The target was a response regulator receiver domain-containing protein from Sediminibacterium.

Target sequence: MPHTIKILLIEDDQDDIELLQETLRENGIDYELELIKDGGQVAGYLGNVREAPDVIVMDFNLPKIHGREILRDIRSATGFQHVPIVILSTSSATEDINYSYNQGASRYLIKPTTLAGIRNVVDVIVSLANEAGNENIVE

Starting minibinder sequence: MDAVLAGLERLRSRAKSGKVKRQLVLAILAYARDPSGPVGRFLAQYVARALILYALLRRRGSEDEAGERLDQYVERKLRQFAEMARAQQ

Predicted structure:
């Protein structure tokens, strides 16, 4: 029986938030969304959350705090070392991609410009969330 | 016609606000001056995602609701663009 996918979304752009939500709904995904729009609040969230999400989706280009700092904070937080992280970015720079994977991102995706692209983002999110729910710790 | 210019015109026709329509005319002119520069690349990504969002909202709601949401989207994005342009000087 499928369970509700718990998604933490770190994204400040209301329009990108809506685009992801509408795509999840269109694809019939049963999900719960926790939203952090202010990257400066991520550290507090990590210290106070009772249950880790099944997957984290984060924008790398946040206005106040560099996504690299947030990624490091997530990976160093107790209870979050094994949560899959999907980076959504407008940057295709090799340095950003390499840094993200070196710091433990599960996927680095370029923000799509097609409907097929945004559907693929949803497929990746769902796939990673289900792997986390079905698997023990990956070494 | 260039796909980005066609997309900007489609956004203009879908927008409900006269203010937003005028902002999109300015975006069309800015794109035409330097389509491959930073402005052109920003507008290209924005146009595509705005049209995707409009299409999804249109499927779920009315044309008028989708148009009003599009107005909000365009106004936010063009304000973000103007702020970025000033910061680069």
């Amino acid at each position: 029986m499928p369970h509700t996918i718990k998604i933490l979304l770190i994204e400040d752009d209301q329009d990108d938030i809506e685009l992801l939500q509408e795509t999840l709904r269109e694809n019939g995904i049963d999900y719960e969304l926790e939203l952090i729009k202010d990257g400066g609040q991520v550290a507090g969230y990590l210290g106070n959350v009772r249950e880790a999400p099944d997957v984290i989706v984060m924008d790398f280009n946040l206005p106040k705090i560099h996504g690299r700092e947030i990624l490091r904070d997530i990976r160093s937080a107790t209870g979050f070392q094994h949560v899959p992280i999907v980076i959504l970015s407008t940057s295709s720079a090799t340095e950003d991609i390499n840094y993200s994977y070196n710091q433990g991102a599960s996927r680095y995706l370029i923000k799509p410009t097609t409907l097929a692209g945004i559907r693929n983002v949803v497929d990746v999110i769902v796939s990673l969330a289900n792997e986390a729910g079905n698997e023990n710790i990956v070494e | 016609m260039d796909a980005v210019l066609a997309g900007l015109e489609r956004l203009r026709s879908r927008a409900k606000s006269g203010k937003v329509k005028r902002q999109l005319v300015l975006a069309i002119l800015a794109y035409a001056r330097d389509p491959s520069g930073p402005v052109g690349r920003f507008l290209a990504q924005y146009v595509a995602r705005a049209l995707i969002l409009y299409a999804l909202l249109r499927r779920r709601g009315s044309e008028d609701e989708a148009g009003e949401r599009l107005d909000q989207y365009v106004e936010r994005k063009l304000r973000q663009f103007a702020e970025m342009a000033r910061a680069q000087q």

All structures and effects on binding described here were computed, and none was tested by experiment.

The first candidate put Arg49Ala/Glu63Pro into the starting binder, which served as the template, meaning the best design so far. Arg49, on binder helix 3, had formed a salt bridge with target Asp16, while Glu63, on helix 4, had no lasting contact with the target. What the pair did to predicted binding was weaken it. The variant could not be placed on the target with confidence. Either the lost charge pair or a proline disturbing the helix could have been responsible.

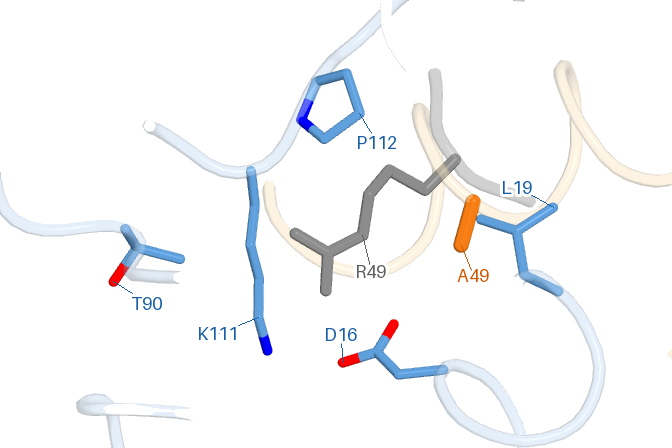
Arg49Ala is shown with target Asp16, Leu19 and Pro112, with the old side chain in gray, the new one in orange and target residues in blue. Only one of the repeated predictions is pictured each time, with dashes for its possible hydrogen bonds; some don't hold up in repeat predictions, and the text doesn't count them.

Gln45Tyr/Arg49Asn changed a helix 3 glutamine that only grazed target Thr90, along with the arginine paired with target Asp16. It seemed from the prediction that this variant bound less strongly than the template. No reliable pose emerged. Asparagine is short and neutral, so it probably could not replace the salt bridge, although the tyrosine's share could not be separated.

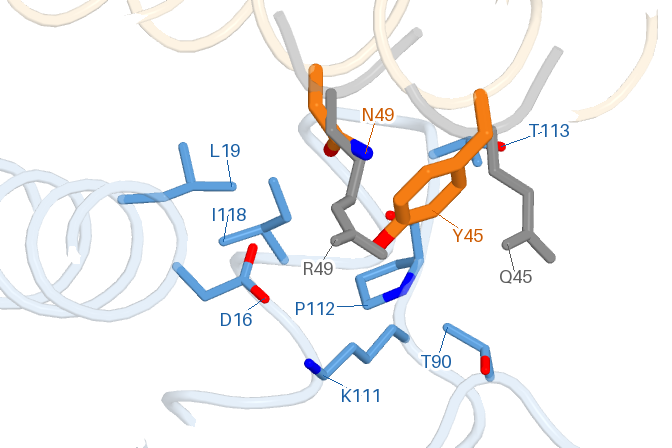
Gln45Tyr and Arg49Asn are shown with target Asp16, Thr90, Lys111 and Thr113.

Arg49Ala was then tried alone, removing the side chain that reached target Asp16. Its predicted effect on binding was detrimental, and the binder's position became uncertain. Losing the arginine was therefore enough to do harm without the proline, which suggested that its bridge to the aspartate helped hold the starting pose.

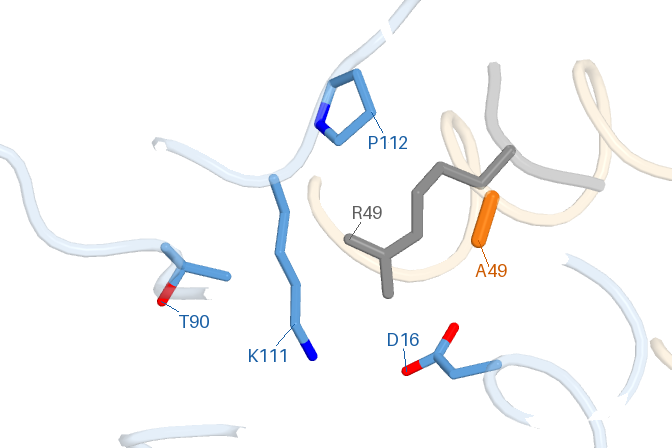
Arg49Ala is shown with target Asp16, Thr90, Lys111 and Pro112.

Leu57Met/Arg60Asn altered two helix 3 residues that lay against target Glu22. Arg60 had also formed a salt bridge with that glutamate, while sitting near the like charge of target Arg25. Relative to the template, the candidate was predicted to bind worse. Its contacts could not be read reliably. Any relief of repulsion from target Arg25 may have been outweighed by the lost bridge or by altered packing at position 57.

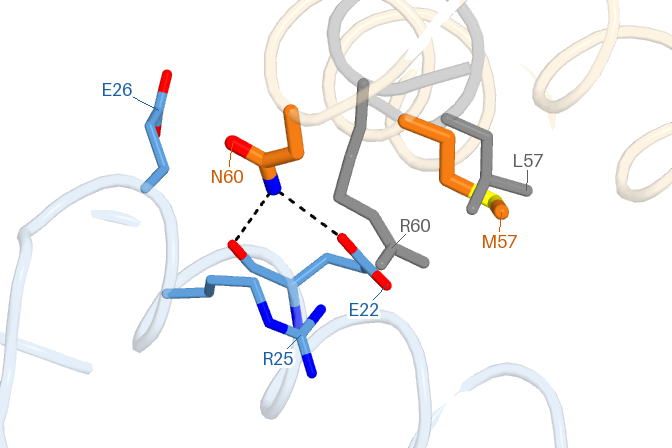
Leu57Met and Arg60Asn are shown with target Glu22, Arg25 and Glu26.

Leu53Phe/Arg60Lys replaced a helix 3 leucine that rested on target Glu18 and Leu19, and the arginine paired with target Glu22. The computed call was that binding went down, and no dependable arrangement of the complex was found. Lysine kept the charge, so its shorter reach or the bulk of the rigid phenyl ring was a plausible cause.

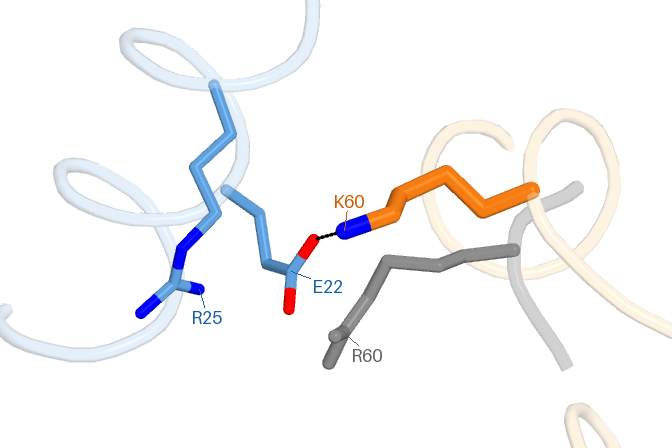
Arg60Lys is shown with target Glu22 and Arg25.

Arg60Lys/Arg69Lys exchanged the arginines that bridged to target Glu22 from helix 3 and to target Glu18 from helix 4. These mutations weakened modeled binding and left the pose in doubt. Positive charge alone was apparently insufficient at one or both sites, perhaps because arginine reaches farther and can meet a carboxylate with paired hydrogen bonds.

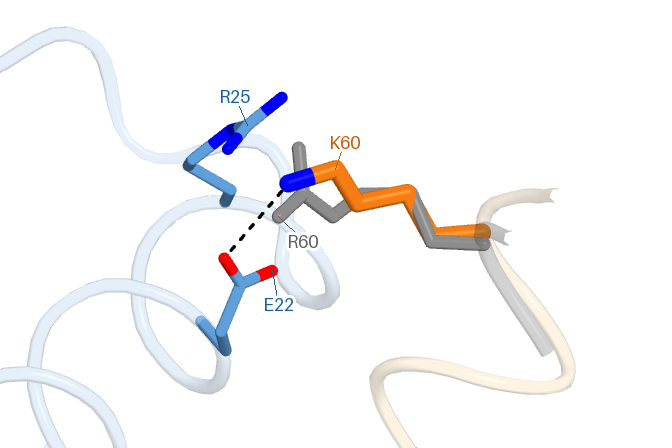
Arg60Lys is drawn beside target Glu22 and Arg25.

Leu56Val/Arg60Phe changed the helix 3 leucine nestled against target Glu22, Glu26 and Leu115, together with the arginine bridged to target Glu22. In the model, the variant seemed to bind less strongly than the template. It gave no trustworthy pose. Valine is shorter than leucine and less suited to a helix, and phenylalanine cannot form a salt bridge, so either mutation could have contributed.

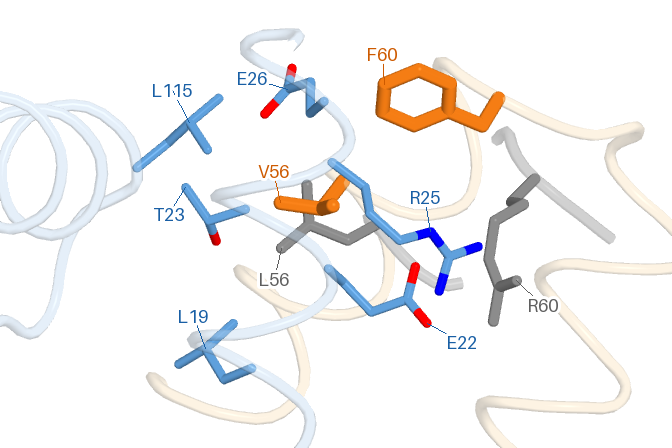
Leu56Val and Arg60Phe are shown with target Glu22, Arg25, Glu26 and Leu115.

Arg59Trp replaced a helix 3 arginine that paired with target Glu26 but also lay near the positive charge of target Arg119. The computed effect on binding was unfavorable, and the tryptophan's contacts remained unresolved. The attraction to the glutamate was probably worth more than the nearby repulsion cost, though the large indole might also have fitted poorly.

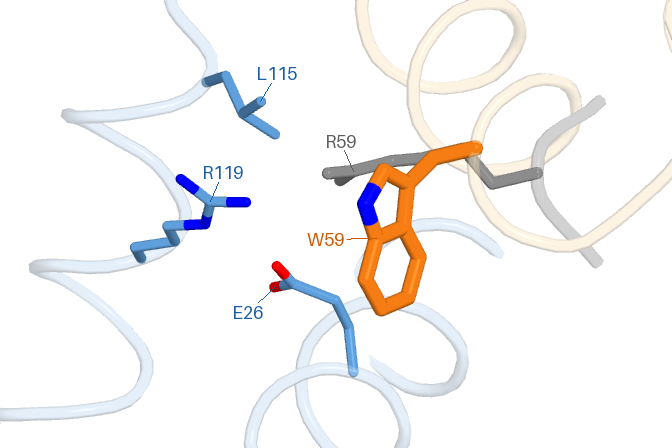
Arg59Trp is shown with target Glu26, Leu115 and Arg119.

Arg49Lys/Leu56Lys put lysines in place of the partner of target Asp16 and the leucine touching target Glu22, Glu26 and Leu115. Compared with the template, this candidate was expected to bind worse. The binder could not be confidently positioned. Despite the neighboring glutamates, a charge at position 56 may have been ill suited to packing against target Leu115, and Lys49 may have made a poorer bridge.

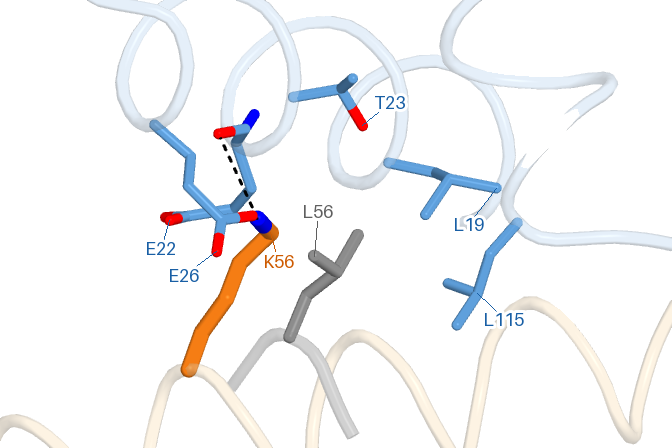
Leu56Lys is shown with target Leu19, Glu22, Glu26 and Leu115.

Arg69Ala/Lys77Phe fell on helix 4, where Arg69 had bridged to target Glu18, and Lys77 had bridged to target Asp13 while leaning on target Asp15. The prediction was that binding dropped. No convincing pose accompanied it. Removing both positive charges opposite this acidic stretch was the likely reason, with their individual costs unknown.

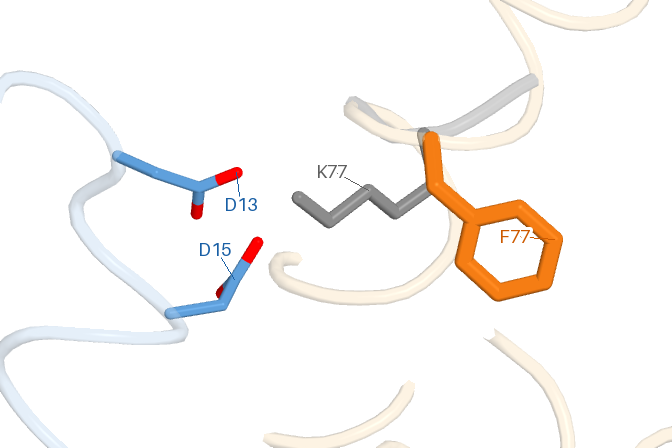
Lys77Phe is shown with target Asp13 and Asp15, with the variant laid onto the template's pose.

Ile52Thr changed a helix 3 residue that sat among target Leu19, Thr113, Thr114 and Leu115. What it did to predicted binding was reduce it, and the geometry of the complex was left uncertain. Threonine is branched like isoleucine but smaller and polar, so it probably covered the target's leucines less well.

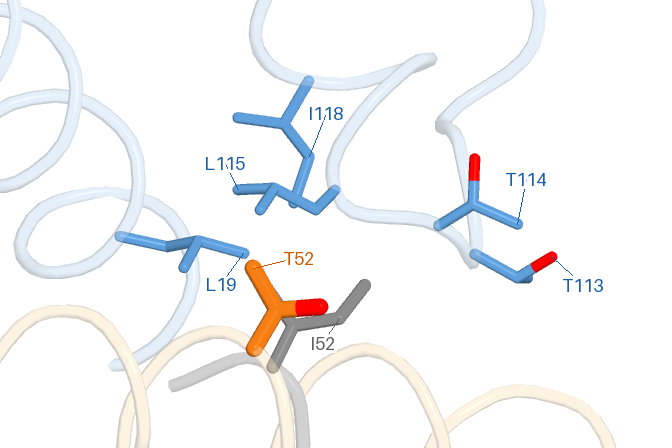
Ile52Thr is shown with target Leu19, Thr113, Thr114, Leu115 and Ile118.

Arg49Gln/Arg59Leu replaced the helix 3 arginines paired with target Asp16 and Glu26. The modeled variant appeared to bind less strongly than the template. Where it sat on the target was unclear. Neither new side chain carries a charge, so the loss of one or both salt bridges was the likely cause.

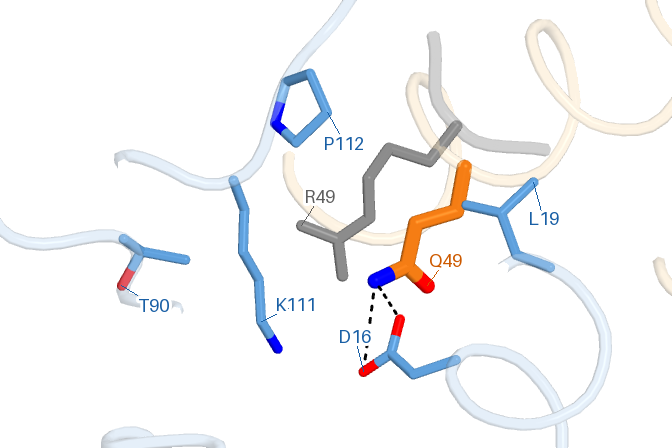
Arg49Gln is shown with target Asp16, Leu19 and Pro112.

Arg49Glu/Ile52Leu reversed the charge facing target Asp16 and reshaped the side chain between target Leu19 and Leu115. The predicted effect on binding was roughly neutral. However, the variant adopted a different pose, in which neither Glu49 nor Leu52 kept a steady hold on the target. The tie therefore did not show that the original interface tolerated these mutations, and the starting design remained the template.

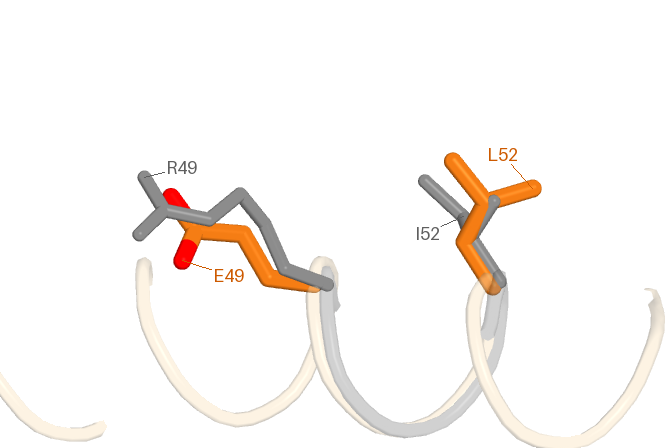
Arg49Glu and Ile52Leu are shown with the old binder laid onto the new pose and no target residue near enough to draw.

Gln45Tyr/Leu53Met replaced the glutamine that brushed target Thr90 and the leucine resting on target Glu18 and Leu19. Relative to the template, this candidate was predicted to bind far better, and it became the new template. Tyr45 lay against target Thr90 and Thr113, while Met53 kept the leucine's partners and added target Glu22. Elsewhere, Arg49 gained a hydrogen bond to the backbone of target Pro112, Leu56 reached target Thr23, and Arg76 bridged to target Glu18, although Ile52 lost touch with target Leu19. The broad ring and flexible methionine may have seated the binder more snugly, but neither could be credited alone.

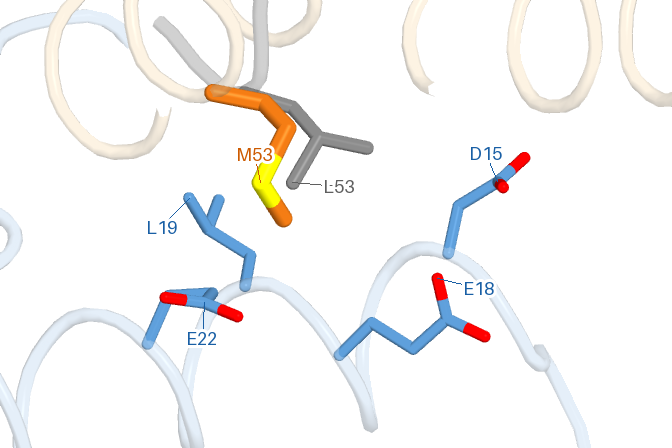
Leu53Met is shown with target Asp15, Glu18, Leu19 and Glu22.

Tyr46Ala/Tyr73Met changed a helix 3 tyrosine with no persistent target contact and a helix 4 tyrosine that lay on target Asp15. The computed call was that binding went up sharply, and both mutations were carried forward. Ala46 stayed clear of the target, Met73 still touched target Asp15, and Tyr45 gained contact with target Lys111. A slimmer side chain may have fitted better beside the aspartate, though this candidate did not separate the two mutations.

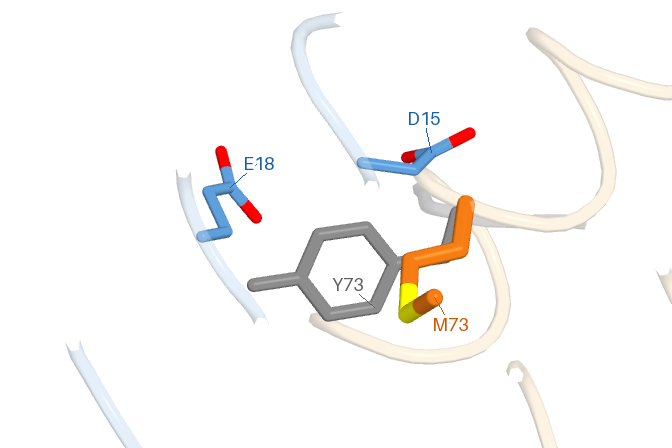
Tyr73Met is shown with target Asp15 and Glu18.

Pro38Glu replaced a helix 3 proline that did not consistently touch the target. The mutation left predicted binding about as it was, and it was not kept. Glu38 found no partner on the target either, so the position probably lay too far from the interface for its charge to matter.

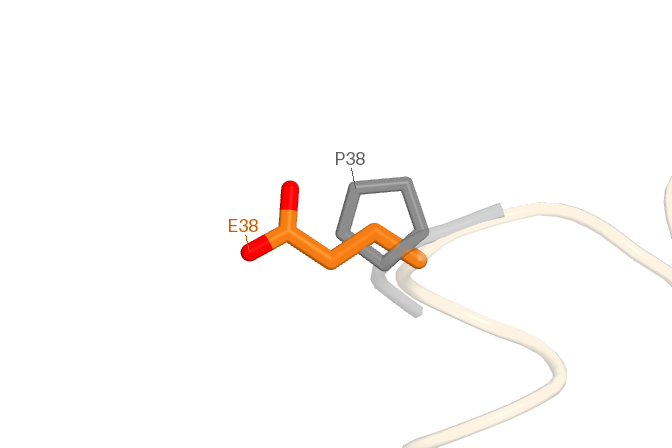
Pro38Glu is shown, with no target residue close enough to draw.

Phe81Met changed a helix 4 residue that also lacked a regular partner on the target. It seemed from the prediction that the variant bound more strongly than the template, which it replaced. Met81 made no lasting target contact, so the contacts did not explain the gain. An effect on the binder's own packing was one possibility.

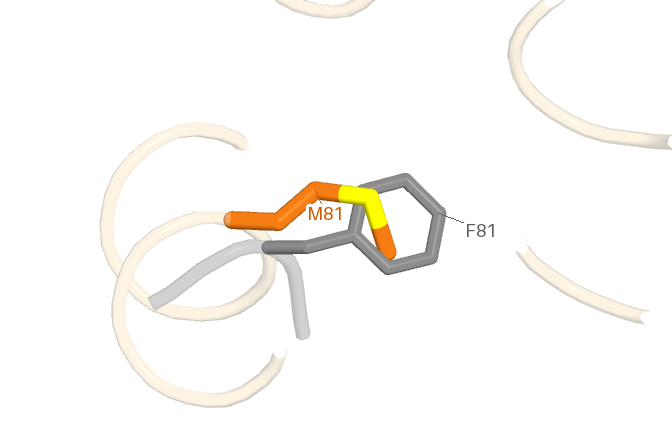
Phe81Met is shown, with no target residue within drawing range.

Met73Tyr restored the original tyrosine in place of the methionine resting on target Asp15. Its effect on modeled binding was detrimental, so Met73 stayed. Tyr73 touched the same aspartate, leaving no change of partner to account for the loss. This isolated a preference for methionine, perhaps because a flexible chain fitted among the surrounding salt bridges more easily than a rigid ring.

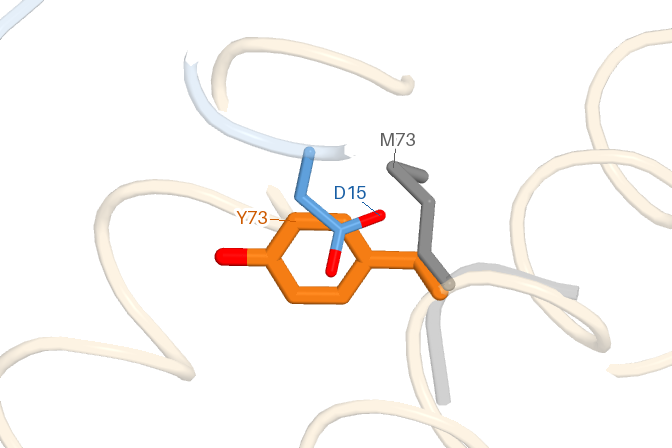
Met73Tyr is shown with target Asp15.

Leu57Asn/Met73Tyr combined the same exchange opposite target Asp15 with a change to the helix 3 leucine lying against target Glu22. Relative to the template, it was expected to bind far worse. Tyr73 still touched target Asp15, but Asn57 had no stable target contact, and Met53 came away from target Glu18 and Glu22. Arg49 traded its backbone hydrogen bond from target Pro112 to target Asp15 and leaned on target Asp16, to which Tyr45 now hydrogen-bonded. Since the drop exceeded that of Met73Tyr alone, the short, polar asparagine probably added harm by loosening helix 3's packing.

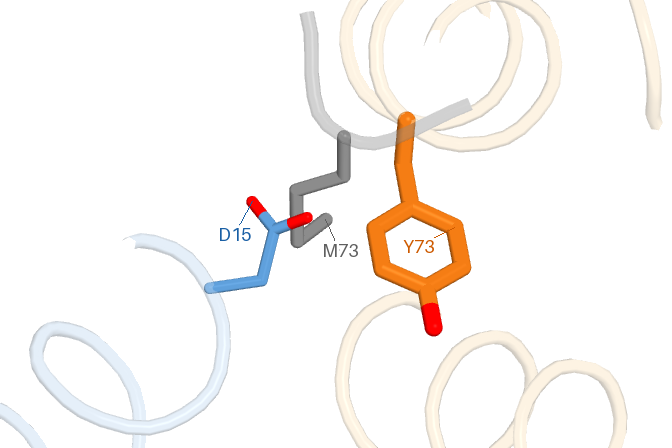
Met73Tyr is drawn beside target Asp15.

The best design overall was the Phe81Met candidate, which carried Gln45Tyr/Tyr46Ala/Leu53Met/Tyr73Met/Phe81Met. It was predicted to bind far better than the start, with a confidently modeled interface.

Final sequence: MDAVLAGLERLRSRAKSGKVKRQLVLAILAYARDPSGPVGRFLAYAVARALIMYALLRRRGSEDEAGERLDQMVERKLRQMAEMARAQQ

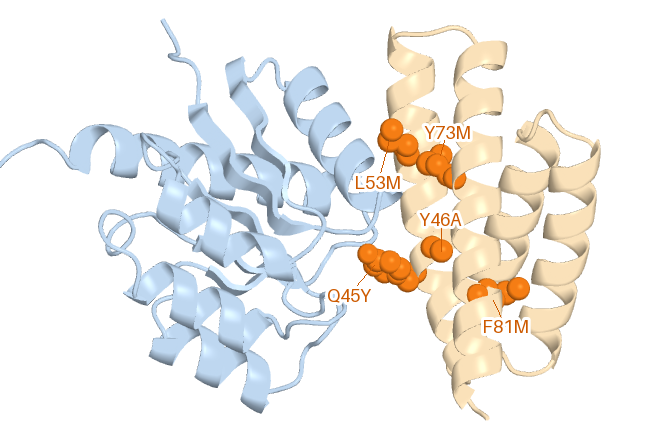
The whole final complex is shown with the target in pale blue, the binder in pale orange and side chains that differ from the start as orange spheres.

The predictions favored a binder that met this target's acidic face with long, positive side chains. On helix 3, Arg49, Arg59 and Arg60 paired with target Asp16, Glu26 and Glu22, respectively. On helix 4, Arg69, Arg76 and Lys77 together covered target Asp13, Asp15 and Glu18. Among these charges, the models favored nonpolar packing: Ile52 against target Thr113, Thr114, Leu115 and Ile118, and Met53, Leu56 and Leu57 along the target helix bearing Glu22. They also favored Tyr45 beside target Thr90 and Lys111, whose gain came jointly with Met53, and methionine over the original aromatic residues at binder positions 73 and 81. They argued against removing the salt bridges, assuming lysine could stand in for arginine, or putting small polar residues at binder positions 52 and 57.